Scientist: The target is TsaB, a tRNA threonylcarbamoyladenosine biosynthesis protein from Piscirickettsiaceae.

Target sequence: MMNVLAVESSTKACSVSLRLGHECFTEFEMAPQQHANLMLTMVESVLANAGCDESSIDALAFSEGPGAFTGIRIAAGVVQGLALGWSKPVQAVSTLEAMAWQGFQQTGQSDWVALLDARMHEVYLQTCHIEAGILDSEQALLLSKQMAHEKITQAQVKNGIGDIQPVYPELAGGFGLWLDQYPSAEAIAMIAQQRPNNSYDLSQQLPMPVYLRNNVADKPKAV

Starting minibinder: MSKKEIRRKRSIKATKKWNKVITSAVKAYAKGRKDEEEVEDIIEEASELFDEILEILLENPDDDEGFEELQELFDEFLEEFEE

Backbone model:
């Protein structure tokens, strides 16, 4: 099982997690206006708490989005710079898959719909299945509130997780179980550990966020 | 010093300087000194410069003049946030 350093800042939450096999060292803060200020400090902190340096890391992982534009760009930039400097491969992980993984870890339930507020009366949505530590997902979607309601009804999935309950309570209410949570770098690291073949060298490509909106007017606003 | 060692040092330096620009822009928004669109433009421009620096370091990490010139552009961003 590879050792992964993961970063996550696609929402109001900001976190860094180092997984050394099954051992985990995580920094997590609800600090929407401090993501850039905190992330490099959190990286230093998890390494110090683990008593190791970058030589113990096999890969870096980051949340590619969807989510807040500024936070996603910060996470990608931190990973780009550290991976190039440390000569480590990188892996991108969906924000929505991370939340579905958290739902699975906390409840043992295999089927999840992850939802994030995309503003402008829209949401990001992804349907995920987790079995035996393997995450299998449909493609992430940007949907209007109305289309998300239709998608949730058609999916017949009882479990939902995300941040949309304060803004779209009727969508969260469509699930038999709703977990009001933000993604964590710990989930990103765990998913990356299960996908060793998804890691790539920076000489092949720079790690880039996934933007589901097509233009500047559709981009998530800065934190 | 080897190319790998130069790349390591310069990548970390560039990352920290880029991060300082991004942090300053986000703080300026939080304090009401800049609006959301201004901050997004700064983050995009600084991040494009950062991408350019990382591409140069990937290919030619020992270009002293090129690296220093690009690093000085981050100082121009930071000047907007002083006083």
């Amino acid at each position: 099982m590879m050792n992964v350093l993961a970063v996550e800042s696609s929402t109001k939450a900001c976190s860094v997690s180092l997984r050394l096999g099954h051992e985990c060292f995580t920094e997590f803060e609800m600090a929407p206006q401090q993501h850039a200020n905190l992330m490099l400090t959190m990286v230093e902190s998890v390494l110090a708490n683990a008593g190791c340096d970058e030589s113990s890391i096999d890969a870096l992982a980051f949340s590619e989005g969807p989510g807040a534009f500024t936070g996603i760009r910060i996470a990608a930039g931190v990973v780009q710079g550290l991976a190039l400097g440390w000569s480590k491969p990188v892996q991108a992980v969906s924000t929505l898959e991370a939340m579905a993984w958290q739902g699975f870890q906390q409840t043992g339930q295999s089927d999840w719909v992850a939802l994030l507020d995309a503003r402008m009366h829209e949401v990001y949505l992804q349907t995920c299945h987790i079995e035996a530590g393997i995450l299998d997902s449909e493609q992430a979607l940007l949907l209007s509130k109305q289309m998300a309601h239709e998608k949730i009804t058609q999916a017949q999935v009882k479990n939902g997780i995300g941040d949309i309950q304060p803004v779209y309570p009727e969508l969260a209410g469509g699930f038999g179980l709703w977990l009001d949570q933000y993604p964590s770098a710990e989930a990103i690291a765990m998913i990356a550990q299960q996908r060793p073949n998804n890691s790539y060298d920076l000489s092949q490509q720079l790690p880039m966020p996934v933007y589901l909106r097509n233009n500047v007017a559709d981009k998530p606003k800065a934190v | 010093m080897s190319k790998k060692e130069i790349r390591r040092k310069r990548s970390i330096k560039a990352t920290k300087k880029w991060n300082k620009v991004i942090t300053s822009a986000v703080k300026a928004y939080a304090k009401g000194r800049k609006d959301e669109e201004e901050v997004e433009d700064i983050i995009e421009e600084a991040s494009e410069l950062f991408d350019e620096i990382l591409e140069i370091l990937l290919e030619n990490p020992d270009d002293d003049e090129g690296f220093e010139e690009l690093q000085e552009l981050f100082d121009e961003f930071l000047e907007e946030f002083e006083e």

Colleague: All structures and binding changes here are computed predictions, not measurements.

Scientist: Do the binder substitutions R8L, E40F and E44D together tighten or loosen the modelled complex?

Colleague: They loosen it greatly, leaving no reliable pose. The binder's R8, in helix 1, forms a salt bridge with target E54, which leucine cannot do. In helix 2, E40 only grazes the target, while E44 pairs with target K219, a reach that aspartate shortens. Any of these changes could contribute.

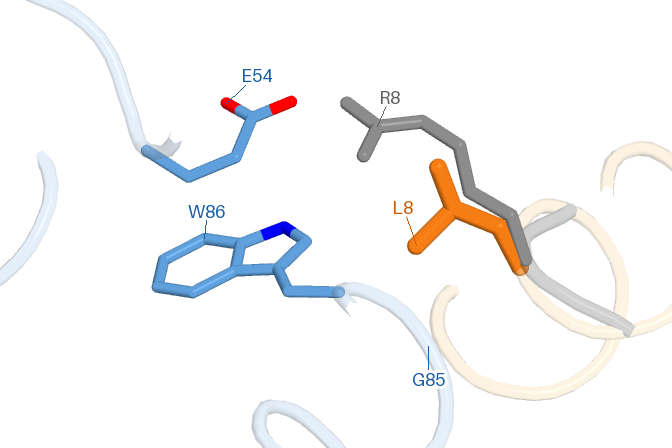
R8L on the parent's pose near target E54, G85 and W86, with the old side chain gray, the new orange and target residues blue. Each close-up shows one of several predicted models, with close polar atoms joined by dashes; the discussion ignores those that don't recur across predictions.

Scientist: Does E36W weaken binding?

Colleague: Yes, predicted binding falls sharply, with no dependable pose. The binder's E36, in helix 2, pairs with target R119 and rests against K221. Tryptophan is bulky and uncharged, so it probably suits this basic patch poorly.

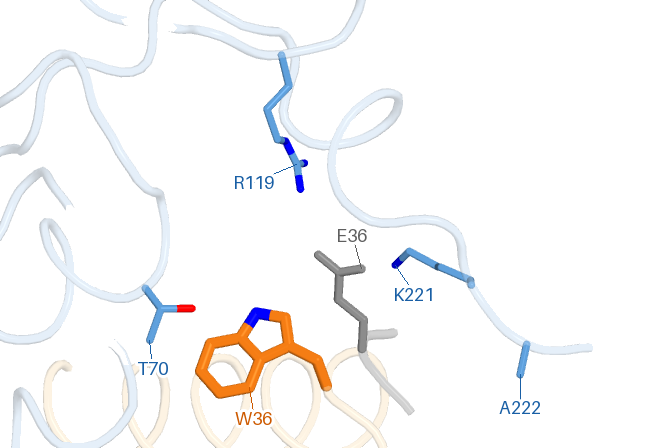
E36W with target T70, R119, K221 and A222.

Scientist: Is the R7H, R8M, E36Q variant worth synthesizing for tighter binding?

Colleague: No, it is predicted to bind far worse, in a different pose. Binder positions 7 and 8 lose their hold on target L84, G85 and E54, and Q36 leaves target R119 for L40, T41 and E44. Losing the charge pairs in both helices may let the binder shift.

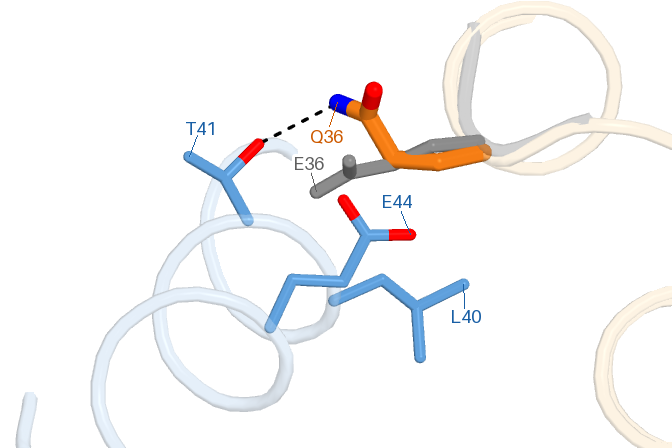
E36Q near target L40, T41 and E44, with the parent laid onto the new pose.

Scientist: True or false: the N19H, Y29I, F50T variant would outperform the parent.

Colleague: False, it is expected to fall far short, with no trustworthy pose. The binder's N19, in helix 1, hydrogen-bonds to the backbone of target A36, a fit histidine may not reproduce. Threonine also removes the ring that binder F50 lays against target G77. Y29 has no lasting target contact, but the effects cannot be separated.

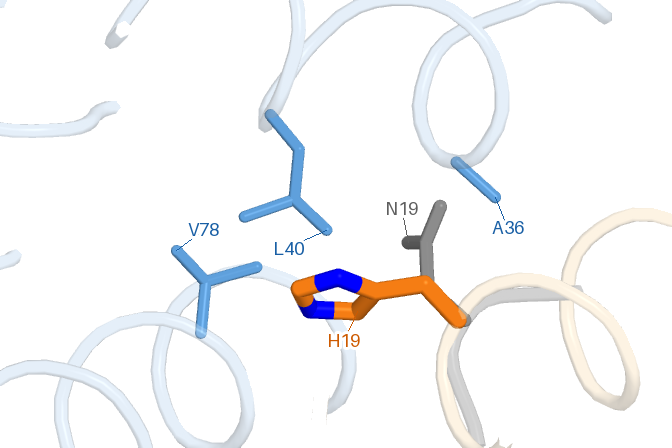
N19H on the parent's pose, near target A36, L40 and V78.

Scientist: Is the W18S variant a poorer binder than the parent?

Colleague: Yes, far poorer in the prediction. The binder's W18, in helix 1, covers target I74, G77 and V78. Serine instead hydrogen-bonds to target R73 in an altered pose. Glycine leaves room on a helix surface, and the large ring probably anchors the binder by filling it.

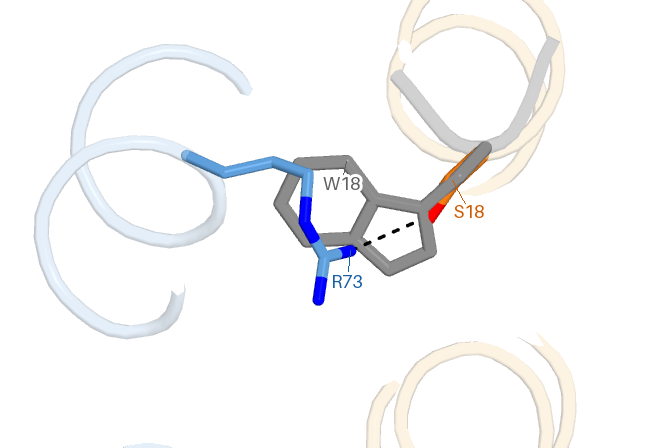
W18S near target R73, with the parent laid onto the new pose.

Scientist: Would swapping the parent for the F50H, E55A variant improve our hit?

Colleague: Yes, a predicted improvement, and it becomes the parent. In binder helix 2, H50 keeps a ring against target G77, and position 55 has no persistent contact before or after. Binder Y29 now meets target Q33, but the contacts don't clearly explain the gain.

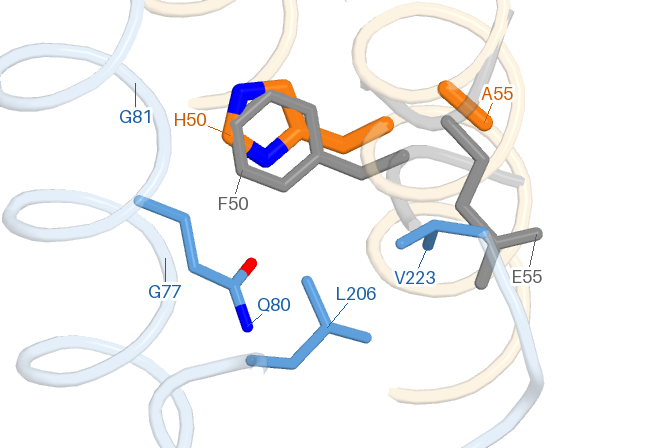
F50H and E55A with target G77, Q80, G81, L206 and V223.

Scientist: Does I43V tighten or loosen the modelled complex?

Colleague: It tightens it, and this substitution is carried forward too. The binder's I43, in helix 2, touches target T70, whereas valine sits against F69 and R73. Binder E40 also gains contact with target F69, and binder D51 with target L206. Trimming a methyl group may let the helix settle more snugly.

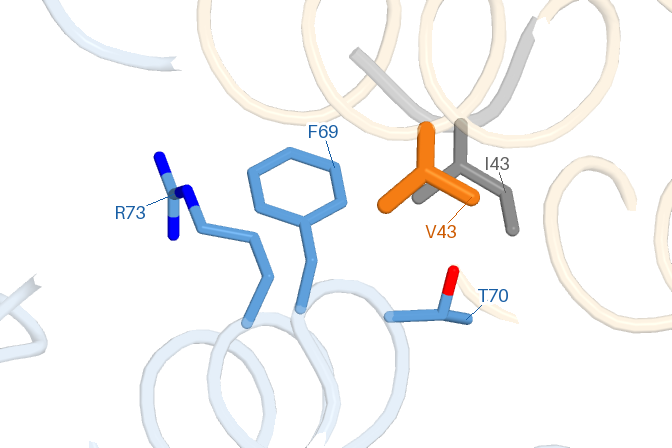
I43V with target F69, T70 and R73.

Scientist: Do K4E and E36M weaken binding?

Colleague: Yes, predicted binding drops steeply and the pose changes. The binder's K4 only brushes target S87, while E4 ends up near the like-charged target D218. M36 gives up target R119 for N37, L40, T41 and E44. The lost salt bridge is a likely cause, though repulsion may add to it.

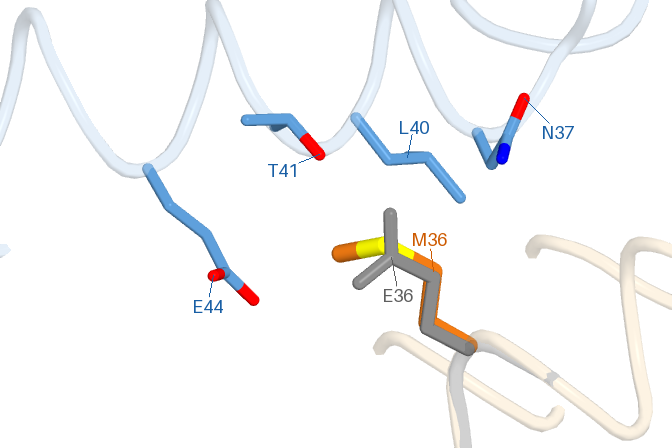
E36M near target N37, L40, T41 and E44, with the parent laid onto the new pose.

Scientist: Is the S47D, D51S, L54A variant worth making?

Colleague: No, it probably binds far worse, and no convincing pose emerges. In binder helix 2, S47 touches target R73, D51 pairs with that arginine, and L54 lies across target Q80, G81 and L84. Alanine would strip away much of that packing, but the rearranged charge near R73 could also matter.

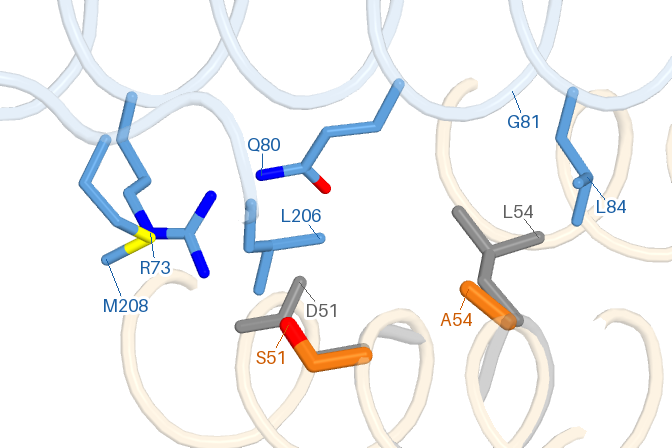
L54A and D51S on the parent's pose, near target R73, Q80, G81, L84, L206 and M208.

Scientist: True or false: N19Y with V43E would beat the parent.

Colleague: False, it is predicted to do far worse, without a credible pose. Tyrosine may be too large where binder N19 meets target A36 and L40. Glutamate at binder position 43 could in principle pair with target R73, but it also puts a charge where valine nestles against F69.

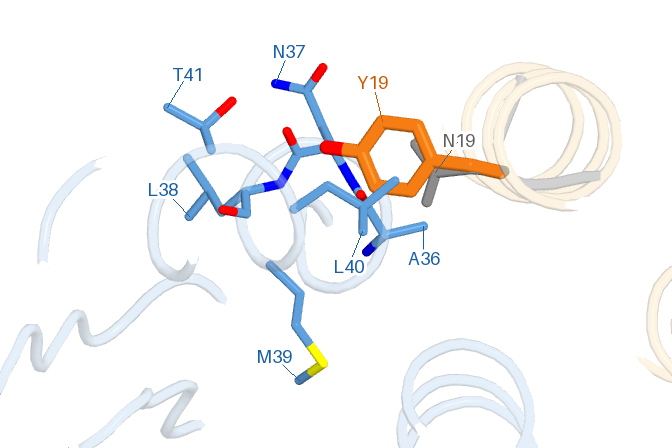
N19Y on the parent's pose, beside target residues A36 through T41.

Scientist: Is the R7A, E44Q, L57I variant a poorer binder?

Colleague: Yes, it is computed to be poorer, though not drastically. The binder's R7 leans on target L84, while alanine just skims G85. Binder position 44 makes only glancing contact with target F69 either way, and I57 gains contact with target L84. That gain may not repay the loss of arginine's long side chain.

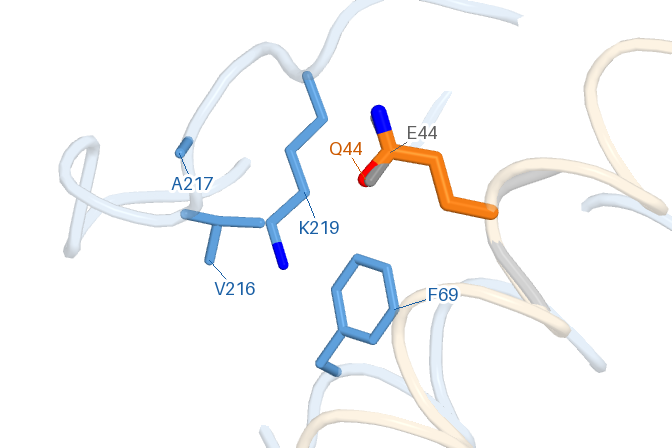
E44Q with target F69, V216, A217 and K219.

Scientist: Would switching to the R8E, N19P variant improve our hit?

Colleague: No, a large predicted setback. Binder E8 faces target E54, turning attraction into repulsion. P19 touches target A36 but loses the hydrogen bond, and proline tends to distort helices. Target V78 trades binder W18 for T15, and a new hydrogen bond from binder S47 to target R73 apparently cannot compensate.

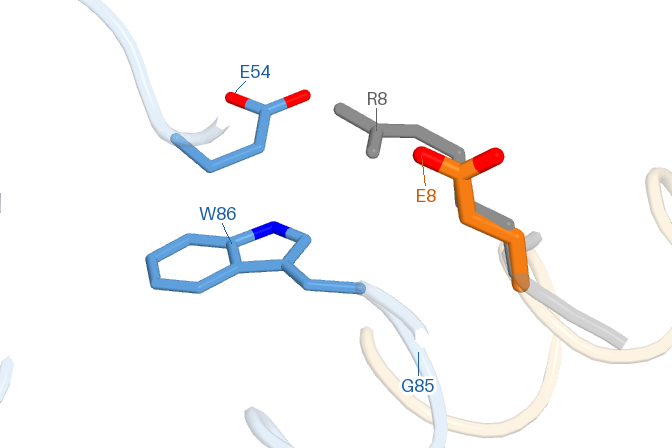
R8E with target E54, G85 and W86.

Scientist: Do K4S and E36Q tighten or loosen the modelled complex?

Colleague: They loosen it severely, and the pose is uncertain. The binder's K4 hardly reaches target S87, so suspicion falls on binder position 36. Glutamine has nearly glutamate's shape but no charge, which suggests that target R119 needs the charge itself.

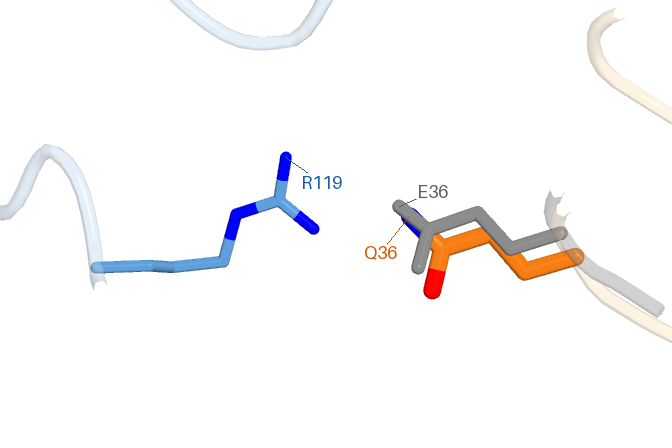
E36Q with target R119.

Scientist: Does T15H weaken binding?

Colleague: Yes, by a wide margin in the prediction. The binder's T15, in helix 1, fits against target G81. Histidine lands instead on target M208, P209 and L212 in another pose, probably because the close approach to G81 leaves no room for a ring.

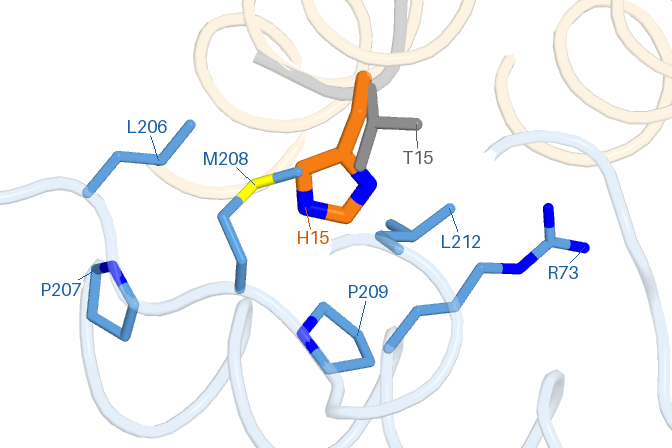
T15H near target R73, L206 through P209 and L212, with the parent laid onto the new pose.

Scientist: Is the R8K, D51A, L58A variant worth synthesizing?

Colleague: Yes, it is predicted to bind better and becomes the parent. Binder K8 keeps the salt bridge to target E54 and the contact with G85, and adds W86. A51 gives up the salt bridge to target R73, which binder E44 now pairs with. A58 retains only a light touch on target L84, and binder N19 packs against target A36. No single substitution can take the credit.

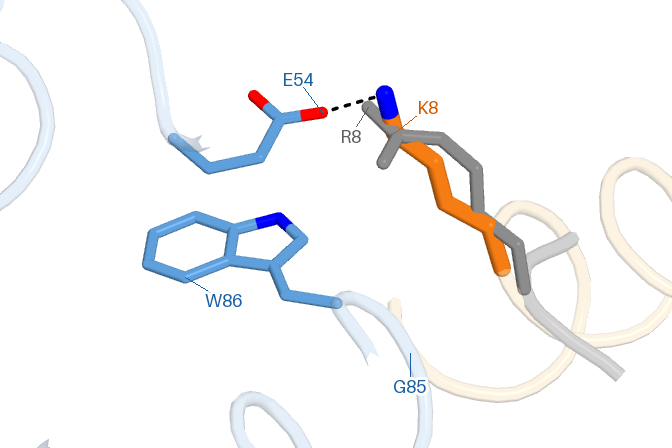
R8K with target E54, G85 and W86.

Scientist: Which design is best overall?

Colleague: That one, carrying R8K, I43V, F50H, D51A, E55A and L58A. It is predicted to bind far better than the start, with a confidently modelled interface.

Final sequence: MSKKEIRKKRSIKATKKWNKVITSAVKAYAKGRKDEEEVEDIVEEASELHAEILAILAENPDDDEGFEELQELFDEFLEEFEE

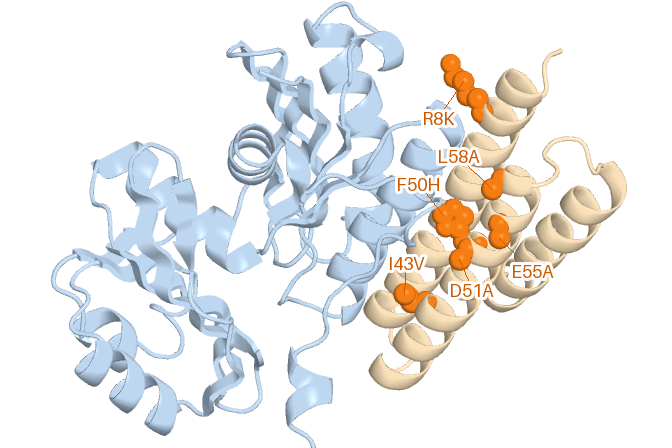
The final complex, with the target pale blue, the binder pale orange and the changed side chains as orange spheres.

Scientist: What does this target want from a binder?

Colleague: The predictions favor close packing along the target helix spanning R73 to G85, flanked by complementary charges. The binder's best-supported needs are a large aromatic at 18 over target I74, G77 and V78, a compact residue at 15 against G81, valine at 43 beside R73, and glutamate at 36 for R119.

Trials with combined substitutions suggest keeping a positive charge at binder position 8 for target E54, asparagine at 19 for the A36 backbone, a ring at 50 over G77, and R7 and L54 against target L84. Binder positions 51, 55 and 58 tolerate alanine in this design.

The predictions argue against neutralizing binder position 36, shrinking 18 or enlarging 15 and, less certainly, against an acid at 8 or 43, or a ring or proline at 19.